Engineer: The target is an ACR family protein from Methylomonas, possibly a single domain of it, and the binder is a 73-residue minibinder.

Target: MHSYLSRSIFGIVFLVALNSAGASANALTEFNHQITFVDQQRIVYVAIAANESEREHGLMFRQALAEDQGMLFVYPDQSQRAVWMKNTLLALDVVFLSGDGRIAALLKDLQPCSKDPCRIYNSKVPARYILELPAGFIDKHAIKIGQTVTLP

Starting binder: MRVRLDADEDLDVSADVALRVELEAGDLPSDLVIEADSDNIDATMRETPAGERVLTIRDRDTGEEIEIVRRPR

Predicted complex (target, then binder):
Amino acid sequence: MHSYLSRSIFGIVFLVALNSAGASANALTEFNHQITFVDQQRIVYVAIAANESEREHGLMFRQALAEDQGMLFVYPDQSQRAVWMKNTLLALDVVFLSGDGRIAALLKDLQPCSKDPCRIYNSKVPARYILELPAGFIDKHAIKIGQTVTLP
Amino acid sequence: MRVRLDADEDLDVSADVALRVELEAGDLPSDLVIEADSDNIDATMRETPAGERVLTIRDRDTGEEIEIVRRPR
């Protein structure tokens, strides 16, 4: 199948367009790390943003995110964290995690921001990781502060 | 309004005074710790044509406002 639409989530090399079944391509996509919400026994496949450039880009310009996909932002220390939705086209839920994988704070249903200025949202507690998920995930799965996430 | 930036900088903001503070470039906004005396603080960010990032912190109760500018990398 030939596709004129550009999709970066499935291509390994030069594939701007997606033309294959997503299940067979998951090991070759950027969502190739696994986290588990322990209490819910729920697995989510995440891309990792572990340096400044990756964290700054985040999920900007992404047009789709499956229900079981997300992005894990990894920091070298545990400090208050802030996020914004600049150039983010999807509504997101945000989970702030301490270094031991405990959920320390939650933000629900953060909306896209395509035009400056964009609001800054702060965790108000120290976090070492930020997990961004499709909006509605927190409520749908009853995610609560104090629960544990196993990290890759 | 009192705003604590990173560990080395504290700012006191009086009414009707806009302050401009330059910070080292880094991850937005994870490099900046904002501590204020009030829970009624709005924070927003914009980029200038020169690539500078401007964080605006406003106290909704007093109308006091501070701008913090981060230079591009």

Where do they meet?

Analyst: Every structure and binding effect here is computed rather than measured. The site is mostly loops, plus charged helical residues. Binder A43 and M45, in the fifth strand, form backbone hydrogen bonds with target I120 and C118. Binder P29 rests against target A82, V83 and I120, and salt bridges reach target E52, R55, E56 and K86.

Engineer: Binder R4, in the first strand, has no stable target contact. Does R4E strengthen, weaken or preserve binding?

Analyst: Strengthens, by this estimate. E4 makes no contact either. Binder L32 now meets target A82, though the link is unclear. This candidate becomes the current lead.

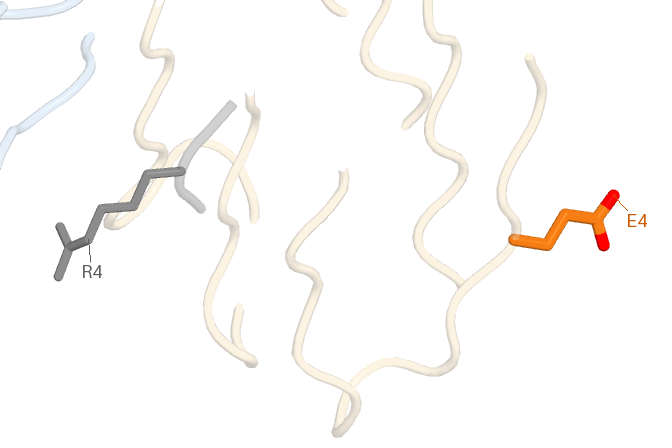
R4E, with the old side chain gray and the new orange; target residues, blue when shown, are too distant here. Here and below, any dashes link polar atoms that lie close in one sampled model; the discussion ignores those that don't recur across predictions.

Engineer: Binder T44, in the fifth strand, lies against target C118 and R119. How would you characterise T44L?

Analyst: Predicted binding is greatly impaired, and no reliable pose emerges. Threonine favors strands, and the longer leucine may fit poorly beside this target loop. T44 stays.

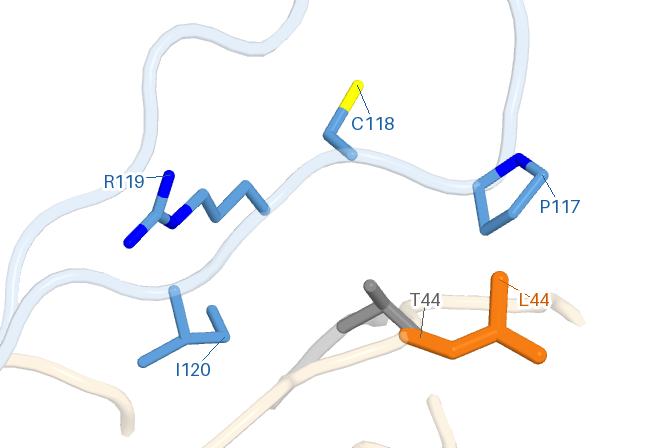
T44L overlaid on the earlier pose, beside target P117, C118, R119 and I120.

Engineer: Binder A43 touches target I120 and pairs with its backbone. If I introduce A43T, does binding go down?

Analyst: Yes, it is predicted to drop, and the binder's placement becomes uncertain. A branched side chain may crowd the paired backbones, so alanine remains.

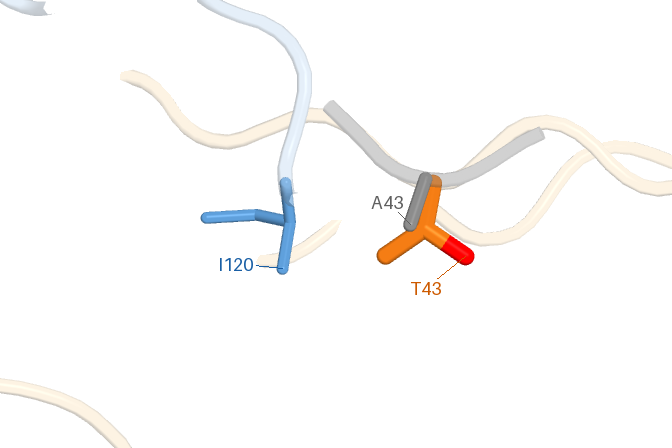
A43T beside target I120.

Engineer: In the binder's loops, D31 forms a salt bridge with target R81 and sits near target D77, while A36 and R60 have no lasting contacts. Do D31N, A36S and R60P together raise, lower or preserve binding?

Analyst: They raise predicted binding, and all three enter the current lead. N31 hydrogen-bonds to R81, binder D27 gains a backbone hydrogen bond to target E52, and binder L32 moves from target A82 to I120. Removing repulsion from D77 may help, but no change is isolated.

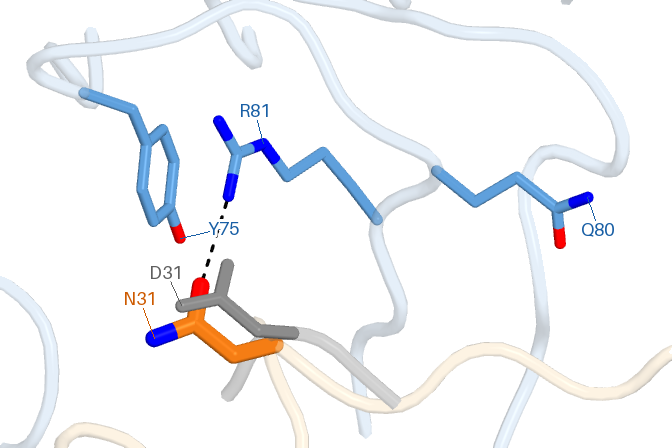
D31N with target Y75, Q80 and R81.

Engineer: Binder T44 now touches only target C118. Does T44L damage the interface in this background?

Analyst: Yes, modelled binding suffers, so it is left out. Leucine reaches target P117 and R119 instead, while binder S30 loses its backbone bond to target A82. The added bulk may disturb how the binder sits.

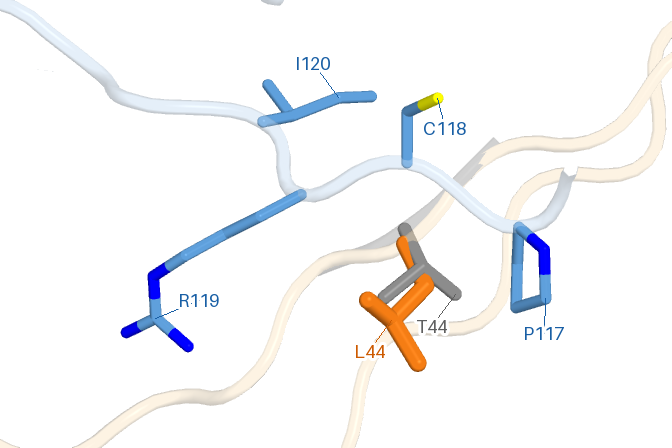
T44L with target P117, C118, R119 and I120.

Engineer: Binder I34, in the fourth strand, grazes target Q80 and N122. Binder M45 nestles against target W84 and I120 and pairs with the C118 backbone. What is your estimate for I34T with M45D?

Analyst: Much weaker binding, by this estimate, with no dependable pose. Burying a charge against those nonpolar side chains is probably costly, though I34T may contribute. Neither is kept.

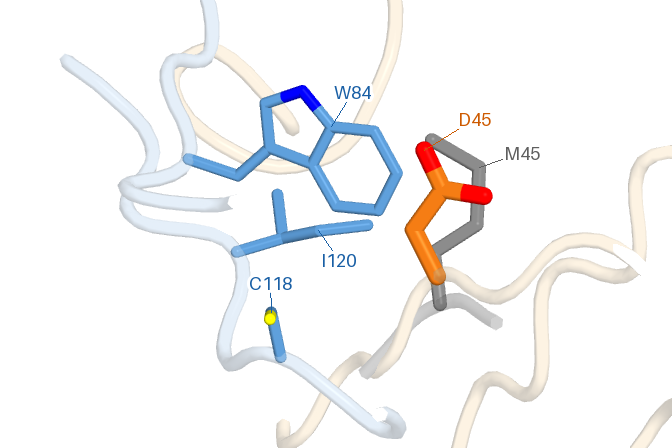
M45D overlaid on the earlier pose, with target W84, C118 and I120.

Engineer: Then characterise M45A alone, at that same contact.

Analyst: Severely impaired binding is predicted, so methionine stays. Alanine keeps the same partners and the backbone bond, but the pose shifts. Methionine's long, flexible side chain probably fills space that a methyl group cannot.

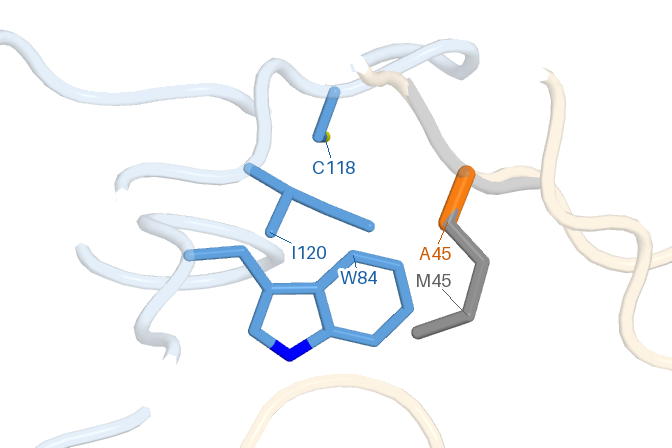
M45A with target W84, C118 and I120.

Engineer: Binder A43, T44 and M45 together engage target I120, C118 and W84. If I introduce A43I, T44F and M45F, does binding go down?

Analyst: Yes, predicted binding drops sharply, and the candidate is discarded. No convincing pose forms. The enlarged strand may be too bulky to pair with the target, though no single change can be blamed.

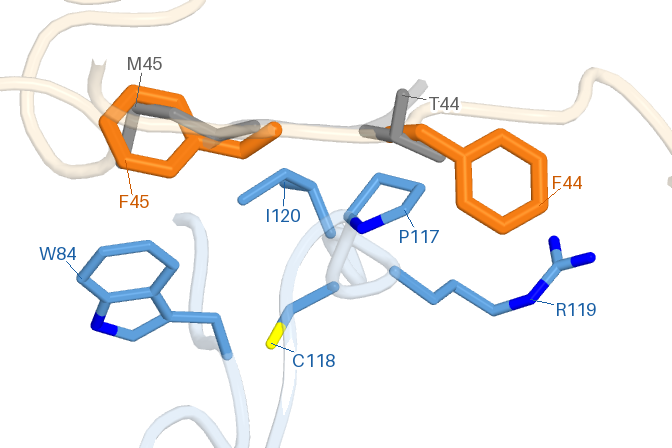
M45F and T44F with target W84, P117, C118, R119 and I120.

Engineer: Binder A50 is a loop residue without a regular target partner. Does A50S raise, lower or preserve binding?

Analyst: Roughly preserves it, in the prediction. Serine finds no partner either, so its hydroxyl probably matters little. The current lead keeps alanine.

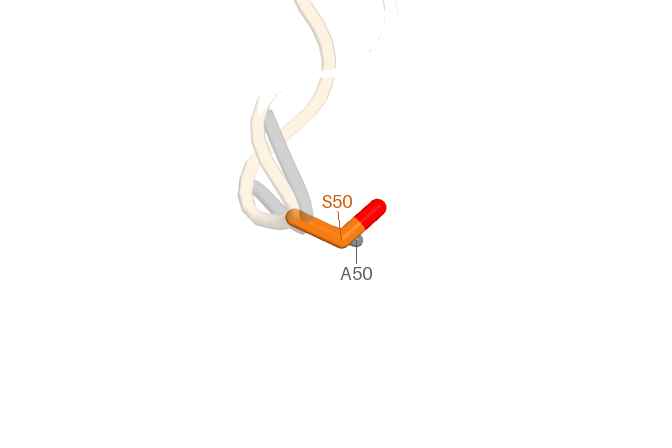
A50S, with no target residue close enough to draw.

Engineer: Binder loop residue S30 touches and hydrogen-bonds to target Y75, and pairs with the A82 backbone. Does S30L damage the interface?

Analyst: Yes, binding is expected to suffer badly, and the pose is unresolved. Leucine removes the hydroxyl and adds bulk where space seems limited. Serine stays.

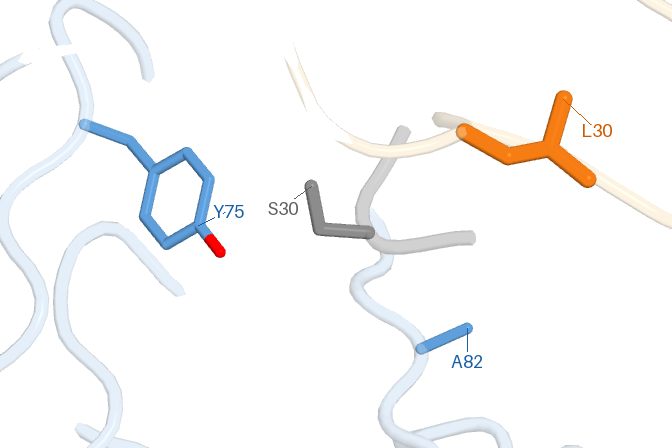
S30L overlaid on the earlier pose, with target Y75 and A82.

Engineer: Binder D42, in the fifth strand, makes no consistent target contact. Does D42E strengthen, weaken or preserve binding?

Analyst: Weakens it greatly, by this estimate, leaving no trustworthy pose. The charge is unchanged, and the contacts don't explain the loss. D42 is retained.

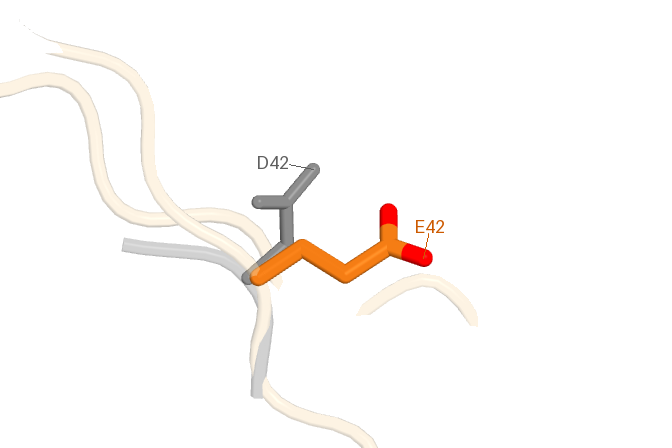
D42E overlaid on the earlier pose, with no target residue in range.

Engineer: Binder R20, in the third strand, also lacks a steady partner on the target. How does R20T fare?

Analyst: Computed binding is impaired, so arginine remains. Threonine makes no contact either, leaving the cause open.

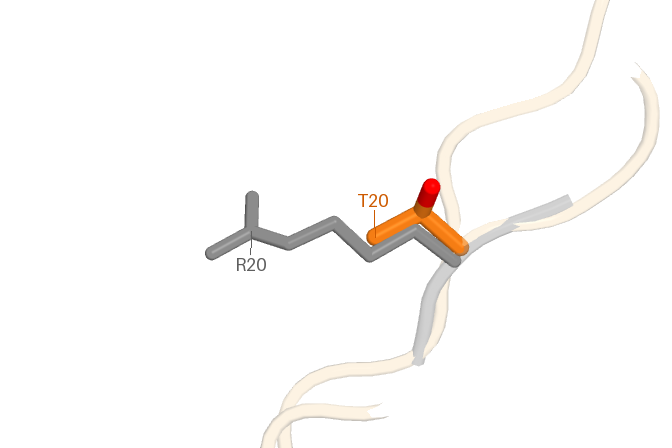
R20T, with no target residue near enough to show.

Engineer: Binder V17 sits in a loop and doesn't engage the target. If I introduce V17A, does binding go down?

Analyst: No, it is predicted to go up, and A17 joins the current lead. It doesn't engage the target either, so any effect is presumably indirect.

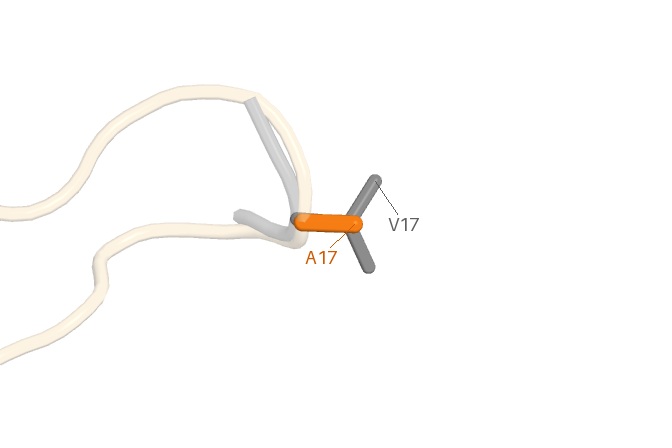
V17A, with the target too distant to draw.

Engineer: Binder S30 now contacts target Y75 and the A82 backbone, and binder T44 touches target C118 and R119. Does S30W with T44W raise, lower or preserve binding?

Analyst: Lowers it, as modelled, so neither carries forward. W30 touches and hydrogen-bonds to target E56, and W44 meets target P117. Binder D42 gains a salt bridge to target R119, and binder A43 leans on target I120. However, binder D27, P29 and L32 lose their respective contacts with target R55, V83 and I120. The large rings seem to displace more useful interactions than they create.

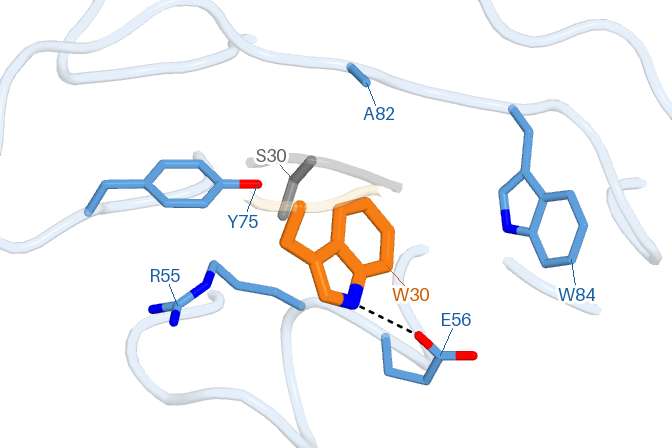
S30W with target R55, E56, Y75, A82 and W84.

Engineer: Binder L32, in the fourth strand, touches target I120 and has a backbone hydrogen bond to N122. Binder A43 pairs with I120, and R53, in the sixth strand, forms a salt bridge with target E56. Do L32K, A43E and R53H damage the interface?

Analyst: Yes, predicted binding suffers heavily, with no settled pose, and all are rejected. Charges around the nonpolar I120 and loss of the arginine's salt bridge could each contribute.

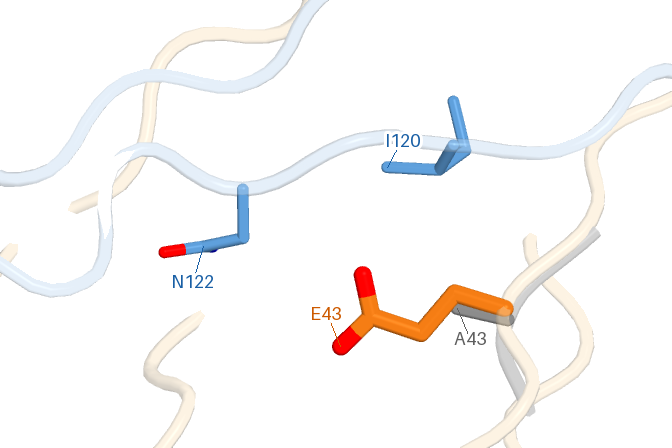
A43E with target I120 and N122.

Engineer: Binder L32 has those same partners, I34 brushes target Q80 and N122, and binder loop residue D39 has a backbone hydrogen bond to target K124. Your estimate for L32E, I34D and D39Q?

Analyst: Far weaker predicted binding, so the current lead stands. The binder cannot be placed reliably. Replacing two nonpolar strand residues with acids may spoil the I120 contact or the binder's own fold, though the three effects can't be separated.

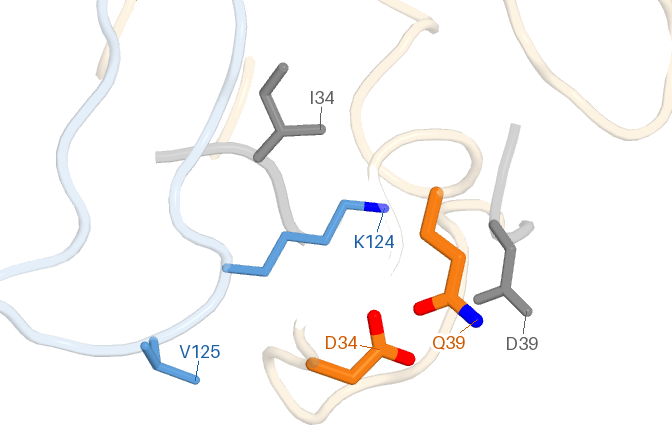
D39Q and I34D overlaid on the earlier pose, with target K124 and V125.

Engineer: Binder A15 and E22, in the second and third strands, have no persistent target contacts. Characterise A15L with E22R.

Analyst: Improved binding is predicted, and both are kept. Neither new residue contacts the target steadily, so the interface offers no direct explanation.

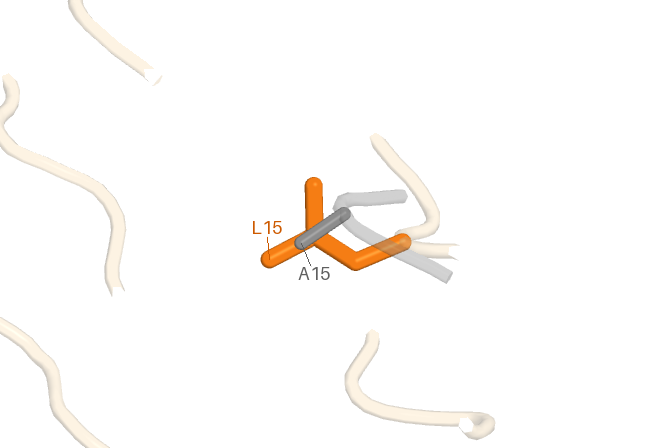
A15L, with no target residue within drawing distance.

Engineer: Which candidate is best overall?

Analyst: That last one, carrying R4E, A15L, V17A, E22R, D31N, A36S and R60P. Its predicted binding is far better than the starting binder's, and its interface is modelled with confidence.

Final binder: MRVELDADEDLDVSLDAALRVRLEAGDLPSNLVIESDSDNIDATMRETPAGERVLTIRDPDTGEEIEIVRRPR

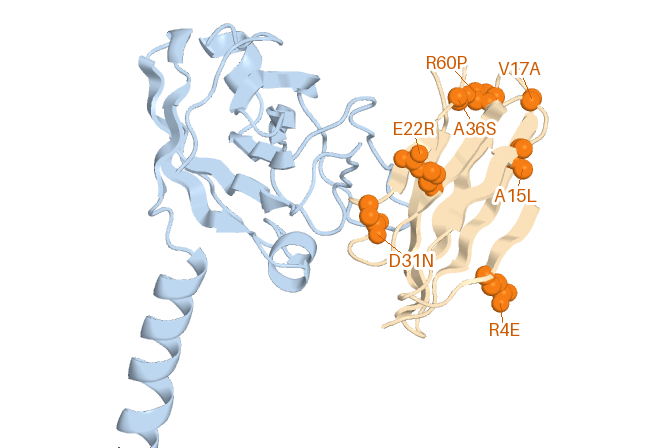
The final complex, with the target pale blue, the binder pale orange and the changed side chains as orange spheres.

Engineer: What does this target want from a binder?

Analyst: The predictions favor a binder strand paired with the backbone of target C118 and I120, with a small alanine at 43, a compact threonine at 44 and methionine at 45 against target W84 and I120. Binder P29 and L32 add nonpolar packing, while the small, polar S30 suits target Y75. A neutral N31 may help near target D77, though it arrives with other changes.

Around these, binder D27, E47, R53 and R73 keep salt bridges to target R55, K86, E56 and E52 respectively, although none is tested alone.

The predictions disfavor extra bulk at binder positions 30, 43 and 44, shortening M45, and even lengthening D42 to glutamate. Candidates that put charges around target I120 also fare poorly. Most retained changes lie outside the interface, and the contacts leave their contribution unexplained.